# A nanobody against a Veillonella head-tail connector protein

The target was the head-tail connector protein from Veillonella, possibly a single domain of it.

Target sequence: MAVVELEKIKNFLRIDEDLTEDDDLIMSLTEAAQTIIEQMTGRTYDNSQLFTLAIMQLVGHWYENRSIYTTKTNIHDMPLSVQAIINHLGVNAGQAKGDVND

Starting nanobody, numbered sequentially rather than by an antibody scheme: QVQLVETGGGLVQPGGSLRLSCTASGFSGYLPVMTWYRQAPGKQRELVAVIIVAFGVANYTDSVRGRFTISRDNTKNMVYLQMNSLKPEDTAVYYCNVLGSKSWGQGTQVTVSS

The predicted pose of the binder on its target:
């Protein structure tokens, strides 16, 4: 099973390894990010560095922007760096940002 | 400041179903990540489900995967947990929350027993 290791994502988030209270949440967010990026690109996660970076940046976006008072009007908000990776991974597949149905 | 109200709990027999509701208020704007946790007597609160609200993408802890479904109401800040094929080990107080909040509601009791 190809997934981002918990230690790697916690290091990215600057969370000490001995602080485990959010481990289940972080892994759940990581799996959700993988699903979203797979849906948007039409690609299956393959441990590639760009795909891994997109996953970690999306989790970081949610986790670091944990304010419950967002005023953003775009419900598919994500960092520009993640959007660029998604566009790159979706080249030749015709994938476009924001084409995911809920 | 966010107010969380859980409803829909009750007593059911094994194999039964319940639908929990979570109403969030006391904020402005859009809630990006909503969660359900549960706490059985004598145990720590554990994650049950998460939903990335903008995308409708959900994830679940292994013990409930395939039996529980978290969903959202796009027109309201409401989240649901549909619980099917309930087992005695699902007995707990269930809490919804939003990512980043340290405030918890009162929760709703789910009891699965014959």
């Amino acid at each position: 099973m190809a997934v981002v290791e918990l230690e790697k994502i916690k290091n990215f988030l600057r969370i000490d390894e001995d602080l485990t209270e959010d481990d289940d949440l972080i892994m759940s967010l990581t799996e959700a990010a993988q699903t979203i990026i797979e849906q948007m690109t039409g690609r299956t996660y393959d441990n590639s560095q760009l795909f891994t970076l997109a996953i970690m940046q999306l989790v970081g976006h949610w986790y670091e922007n944990r304010s419950i008072y967002t005023t953003k009007t775009n419900i598919h908000d994500m960092p520009l760096s993640v959007q660029a990776i998604i566009n790159h991974l979706g080249v030749n597949a015709g994938q476009a940002k924001g084409d995911v149905n809920d | 400041q966010v107010q969380l109200v859980e409803t829909g709990g009750g007593l059911v027999q094994p194999g039964g179903s319940l639908r929990l509701s979570c109403t969030a208020s006391g904020f402005s704007g859009y809630l990006p990540v909503m969660t359900w946790y549960r706490q059985a007597p004598g145990k720590q609160r554990e994650l049950v489900a998460v939903i990335i609200v903008a995308f409708g993408v959900a994830n679940y802890t292994d013990s409930v995967r395939g039996r529980f479904t978290i969903s959202r109401d796009n027109t309201k800040n409401m989240v649901y947990l549909q619980m099917n094929s309930l087992k005695p080990e699902d007995t707990a107080v269930y809490y919804c929350n939003v990512l980043g909040s340290k405030s918890w509601g009162q929760g709703t009791q789910v009891t699965v027993s014959s």

Every structure and effect described here was predicted by computation, not measured.

## Met30, Lys56 and Tyr100

The first mutant had methionine in place of Tyr30 (CDR1), lysine in place of Gly56 (CDR2) and tyrosine in place of Gly100 (CDR3). Tyr30 had rested on the target's Ile75, Gly100 had grazed its Arg66, and Gly56 had no regular partner.

Predicted affinity sank far below that of the starting design, which remained the template. No reliable complex emerged; perhaps side chains at the former glycines crowded the loops.

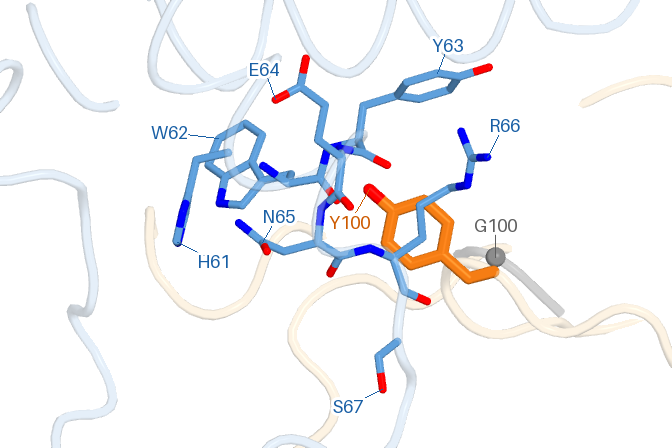
Tyrosine in place of Gly100, overlaid on the template's pose near Arg66, with the old residue gray, the new orange and target residues blue. Here and below, any dashes link polar atoms that lie close in one sampled model; a bond that most other predictions lack is treated as absent in the text.

## Leu27, Arg28, Asn29 and Lys35

CDR1 received leucine in place of Phe27, arginine in place of Ser28, asparagine in place of Gly29 and lysine in place of Thr35. Phe27 had lain against the target's Tyr69; the others had only brushed its Tyr69, Thr70 or Leu25.

With these replacements, the binder was predicted to rank far below the template. Its placement was uncertain, though lysine's charge may have been unwelcome near Leu25.

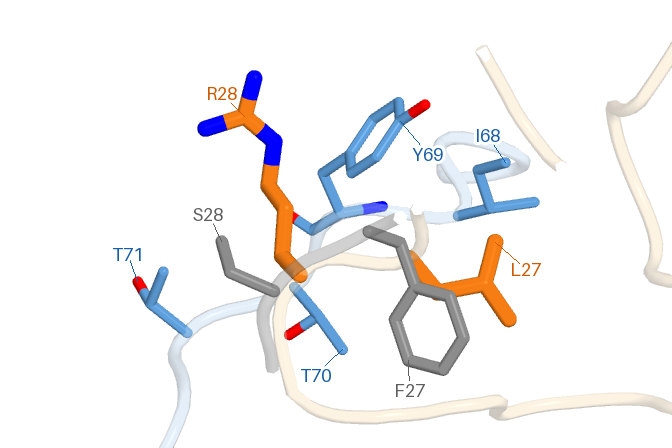
Leu27 and Arg28, overlaid on the template's pose, with target residues Ile68 to Thr71.

## His26, Ser29, Ile99 and Asn100

This mutant carried histidine in place of Gly26, serine in place of Gly29, isoleucine in place of Leu99 and asparagine in place of Gly100. Leu99 had packed against the target's Leu25 and Trp62, while the glycines made slight contact at most.

The binder was expected to attach about as firmly as the template, which was retained. Ile99 kept leucine's partners and added the target's Leu29, and Asn100 settled against Arg66, but Phe27 left Tyr69. Gains and losses may have cancelled.

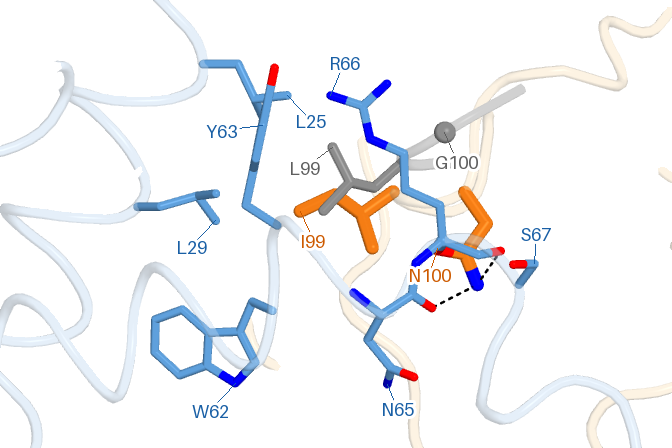
Ile99 and Asn100 with the target's Leu25, Leu29, Trp62 and Arg66.

## Met33, Trp52, Trp54 and Thr59

The replacements were methionine in place of Val33, tryptophan in place of both Ile52 and Ala54, and threonine in place of Asn59. On the target, Val33 had touched Trp62; Ile52, Ala32, Ile36 and Trp62; and Ala54, Ile75. Asn59 had hydrogen-bonded to Glu31 and the Ser28 backbone.

Modelled binding was sharply down against the template, with no dependable pose. Tryptophan was possibly too bulky for the space isoleucine had filled.

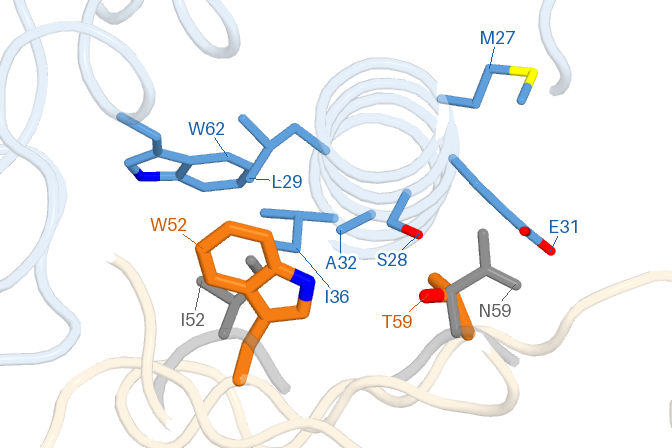
Trp52 and Thr59 with the target's Ser28, Glu31, Ala32, Ile36 and Trp62.

## Phe31, Ser35, Arg55 and Phe59

Here the binder had phenylalanine in place of both Leu31 and Asn59, serine in place of Thr35 and arginine in place of Phe55. Phe55 had covered the target's Ile36, His76 and Met78, and Asn59 had bonded to its Ser28 and Glu31. The other two were peripheral.

Computed affinity fell well below the template's, and the docking was unresolved. Putting charge on a largely nonpolar patch and removing a hydrogen-bonding amide were both plausible costs.

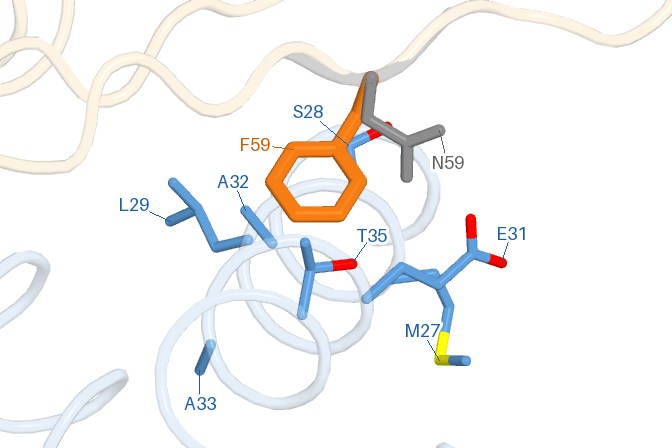
Phe59, overlaid on the template's pose, with the target's Ser28 and Glu31.

## Tyr27, Ile32, Leu52 and Ser100

This mutant had tyrosine in place of Phe27, isoleucine in place of Pro32, leucine in place of Ile52 and serine in place of Gly100. Phe27 had met the target's Tyr69, and Ile52 its Ala32, Ile36 and Trp62. Pro32 and Gly100 had skimmed Ser67 and Arg66, respectively.

The prediction ranked it far beneath the template. No trustworthy contacts were available to explain why such mostly conservative replacements cost so much.

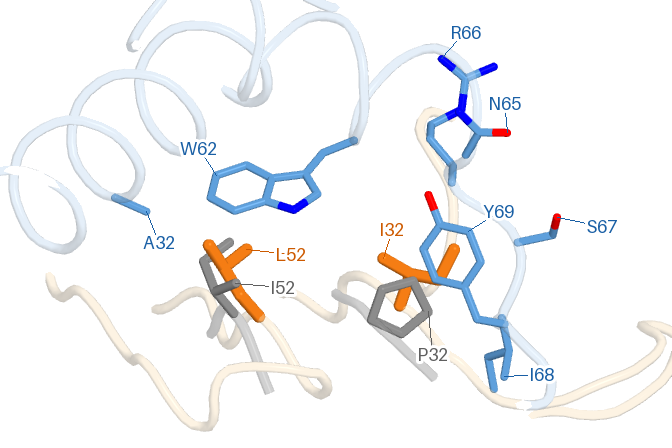
Ile32 and Leu52 with the target's Ala32, Trp62 and Ser67.

## Ser30, Pro31 and Tyr55

The binder received serine in place of Tyr30, proline in place of Leu31 and tyrosine in place of Phe55. Tyr30 had touched the target's Ile75, and Phe55 its Ile36, His76 and Met78; Leu31 had no lasting partner.

Carrying these, the binder was predicted to attach more firmly, and it became the template. Ser30 hydrogen-bonded to the target's His76, Pro31 packed against Tyr69, and Tyr55 kept Ile36 and Met78. The binder's Pro32 and Leu99 backbone also engaged Tyr69, and Val53 reached His76, although Asn59 lost its bond to the Ser28 backbone. A closer fit to the target's loop probably helped, but no replacement could be credited alone.

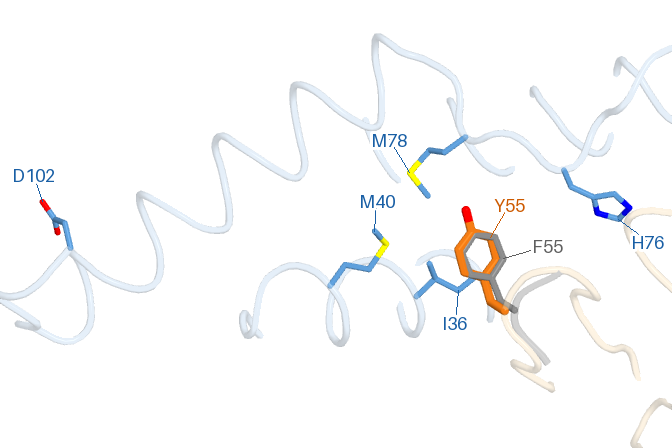
Tyrosine in place of Phe55, with the target's Ile36, His76 and Met78.

## Trp52, Phe55 and Phe99

The new template was given tryptophan in place of Ile52 and phenylalanine in place of both Tyr55 and Leu99. Together these positions had covered the target's Leu25, Ala32, Ile36, Trp62, Arg66 and Met78.

Predicted binding was steeply down, and no convincing complex formed. Since phenylalanine had served at 55 before, larger rings on either side of Trp62 were the likelier problem.

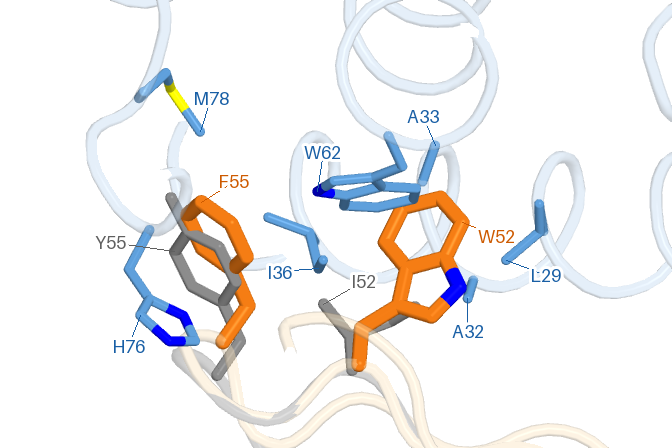
Trp52 and Phe55, overlaid on the template's pose, with the target's Ile36, Trp62 and Met78.

## Leu31, His32 and Arg99

This mutant had leucine in place of Pro31, histidine in place of Pro32 and arginine in place of Leu99. Both prolines had leaned on the target's Tyr69, and Leu99 on its Leu25, Trp62 and Arg66.

Its predicted affinity dropped far below the template's. The binder shifted: Arg99 hydrogen-bonded to the target's Tyr63, His32 met Asp77, and Leu31 found no steady partner. Phe27 left Tyr69, while Ser30 and Val53 left His76. The new polar contacts apparently could not repay the lost packing.

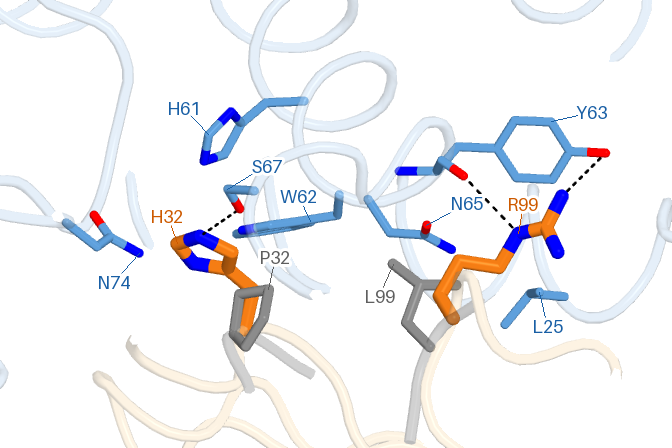
His32 and Arg99 with the target's Leu25, Trp62 and Tyr63.

## Tyr32, Pro55 and Ile57

The replacements were tyrosine in place of Pro32, proline in place of Tyr55 and isoleucine in place of Val57. On the target, Pro32 had touched Tyr69 and Ile75; Tyr55, Ile36 and Met78; and Val57, Ala32, Thr35 and Ile36.

This binder was computed to rank far below the template and could not be placed reliably. Proline may have distorted CDR2 while removing its aromatic ring.

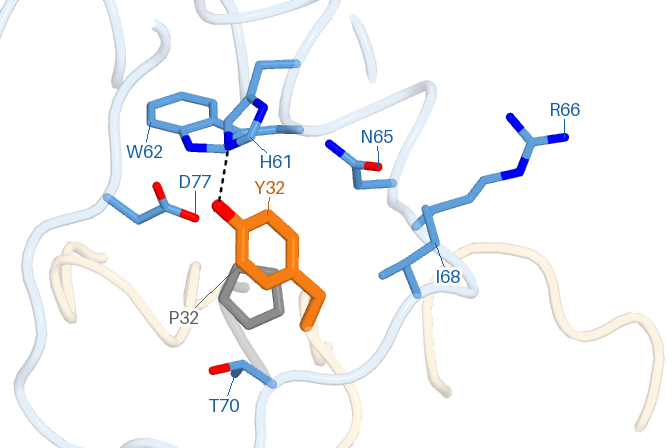
Tyr32 with the target's Trp62, Ile68 and Thr70.

## Thr28, Arg30, Leu32 and Ile53

The binder took threonine in place of Ser28, arginine in place of Ser30, leucine in place of Pro32 and isoleucine in place of Val53. Ser28 had hydrogen-bonded to the target's backbone at Tyr69 and Thr71. Ser30 and Val53 had engaged its His76, and Pro32 its Tyr69 and Ile75.

The mutant was expected to hold on more firmly and became the template. In a shifted pose, Arg30 formed a salt bridge with the target's Asp77 and hydrogen bonds to its backbone at Thr70 and Lys72. Leu32 packed against Trp62, Ile68 and Thr70 and paired backbones with Ile68, perhaps using the amide hydrogen that proline lacks. Thr28 and Ile53 made little contact and Pro31 loosened from Tyr69, so Arg30 and Leu32 were the likeliest contributors.

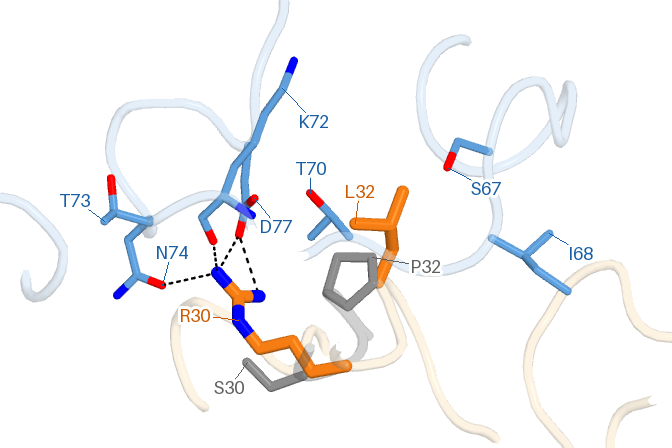
Arg30 and Leu32 with the target's Ile68, Thr70, Lys72 and Asp77.

## Ile32, Ser35, Arg54 and Met99

This template received isoleucine in place of Leu32, serine in place of Thr35, arginine in place of Ala54 and methionine in place of Leu99. Both leucines had packed against the target's Trp62, Ala54 had adjoined its Asn74 and Asp77, and Thr35 had grazed its Leu25.

Modelled binding was heavily down, without a credible pose. Arg54 might have crowded the binder's Arg30 at Asp77.

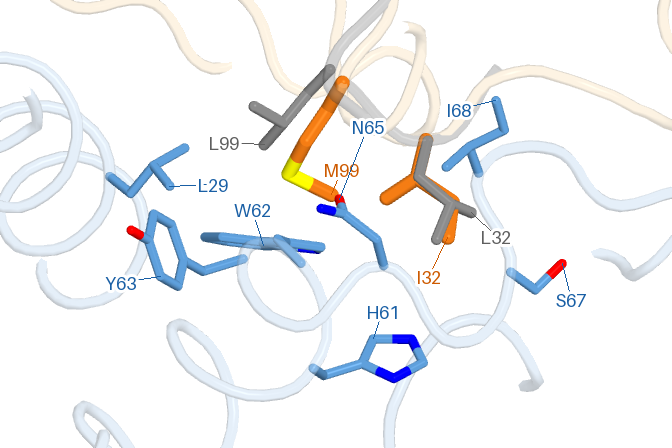
Ile32 and Met99, overlaid on the template's pose, with the target's Leu29, Trp62 and Ile68.

## Phe32, Tyr33, Arg52 and Ile99

This mutant had phenylalanine in place of Leu32, tyrosine in place of Val33, arginine in place of Ile52 and isoleucine in place of Leu99. All the original residues had touched the target's Trp62.

Expected affinity sank far below the template's, and the arrangement was uncertain. Ile99 had been tolerated earlier, pointing instead to added bulk or buried charge around the tryptophan.

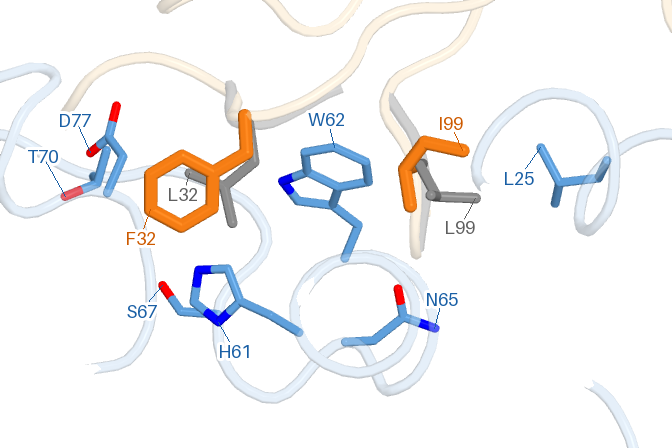
Phe32 and Ile99, overlaid on the template's pose, with the target's Leu25 and Trp62.

## Asn55, Ser56, Ser59 and Lys99

The replacements were asparagine in place of Tyr55, serine in place of both Gly56 and Asn59, and lysine in place of Leu99. Tyr55 had covered the target's Ile36 and Met78 and bonded to its Asn74 backbone. Asn59 had bonded to Ser28 and Glu31, Leu99 had touched Leu25, Leu29 and Trp62, and Gly56 was unengaged.

The binder was predicted to rank far lower than the template, with no settled pose. Polar groups at 55 and 99 probably suited those hydrophobic patches poorly.

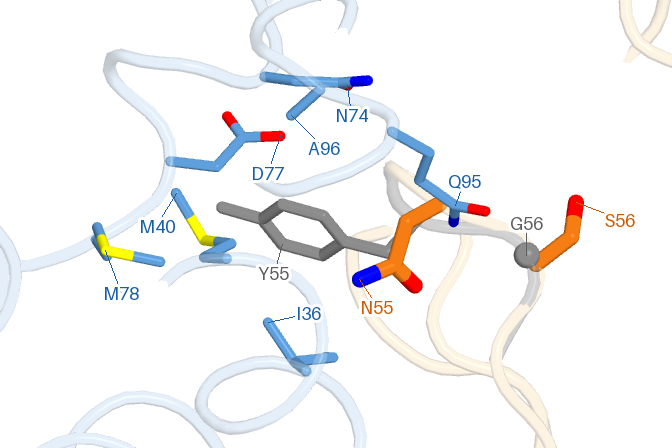
Asn55 and Ser56, overlaid on the template's pose, with the target's Ile36, Asn74 and Met78.

## Ser30, Phe55, Tyr98 and Asn99

The binder carried serine in place of Arg30, phenylalanine in place of Tyr55, tyrosine in place of Val98 and asparagine in place of Leu99. These positions had engaged, respectively, the target's Asp77 and nearby backbone; Ile36, Asn74 and Met78; Ile68; and Leu25, Leu29 and Trp62.

It was expected to attach far less firmly, and its position was unclear. Ser30 and Phe55 had served in earlier designs, but here may have removed useful polar bonds just as Asn99 weakened hydrophobic packing.

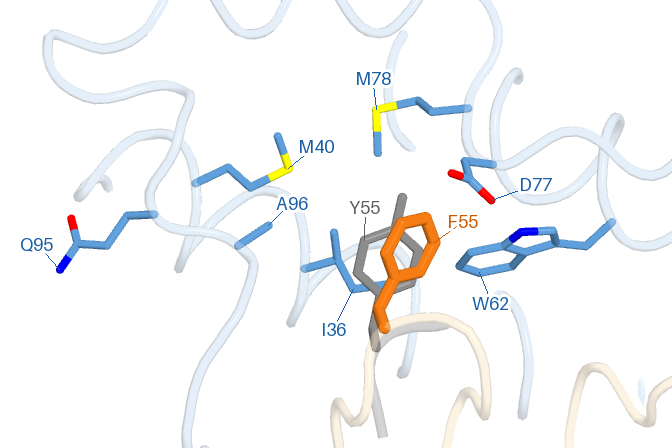
Phe55 with the target's Ile36, Asp77 and Met78.

## Tyr30, Pro32 and Ser54

This mutant had tyrosine in place of Arg30, proline in place of Leu32 and serine in place of Ala54. Arg30 and Ala54 had both met the target's Asp77, and Leu32 its Trp62, Ile68 and Thr70.

Computed binding was far down against the template. Tyr30 found no steady partner, Pro32 and Ser54 only brushed Asp77, and Val98 left Ile68. The binder seemed to have lost much of its grip on the target's loop.

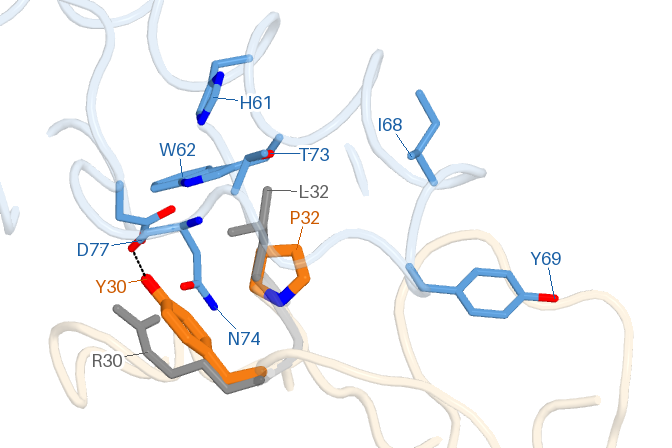
Tyr30 and Pro32 with the target's Trp62, Ile68 and Asp77.

## Ser27, Gly31 and Phe32

CDR1 received serine in place of Phe27, glycine in place of Pro31 and phenylalanine in place of Leu32. Phe27 had rested on the target's Tyr69, Pro31 had skimmed Ile68 and Tyr69, and Leu32 had packed against Trp62, Ile68 and Thr70.

Predicted affinity fell far below the template's. Ser27 lost contact, and Phe32 lay against the target's His61, Trp62, Asn65 and Ile75 to Asp77, without the backbone bond to Ile68. Arg30 lost its Thr70 packing and Lys72 bond. The broader ring contact apparently did not compensate.

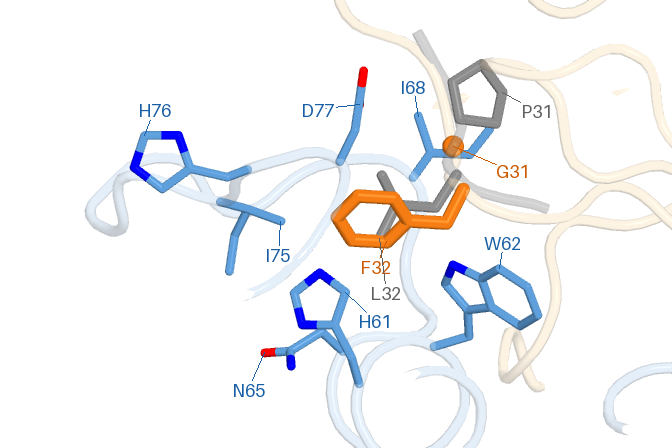
Gly31 and Phe32 with the target's His61, Trp62, Ile68 and Asp77.

## What the predictions favored

The best design combined Thr28, Arg30, Pro31, Leu32, Ile53 and Tyr55. It had a confidently modelled interface and was predicted to bind far better than the starting nanobody.

Final sequence: QVQLVETGGGLVQPGGSLRLSCTASGFTGRPLVMTWYRQAPGKQRELVAVIIIAYGVANYTDSVRGRFTISRDNTKNMVYLQMNSLKPEDTAVYYCNVLGSKSWGQGTQVTVSS

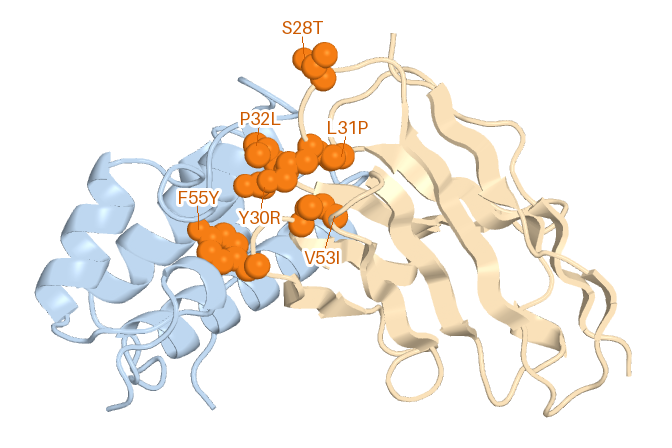
The final complex, with the target pale blue, the binder pale orange and side chains differing from the start as orange spheres.

The predictions favored medium-sized aliphatic residues around the target's Trp62: Leu32, Val33, Ile52 and leucine, or possibly isoleucine, at 99. The binder's Leu47, Val50 and Val57 extended this cover along the target's helix from Asp24 to Ile36, where Asn59 supplied hydrogen bonds to Ser28 and Glu31.

Position 55 was best served by an aromatic ring over the target's Ile36 and Met78, with tyrosine also bonding to the Asn74 backbone. Along the target's loop, the models favored Phe27 on Tyr69, Val98 on Ile68, backbone pairing at 30 and 32, and arginine at 30 to reach Asp77.

They disfavored large rings at 32, 33, 52 and 99, charged or small polar residues at 52, 55 and 99, and loss of Asn59. Because replacements always came in groups, these preferences remained inferences.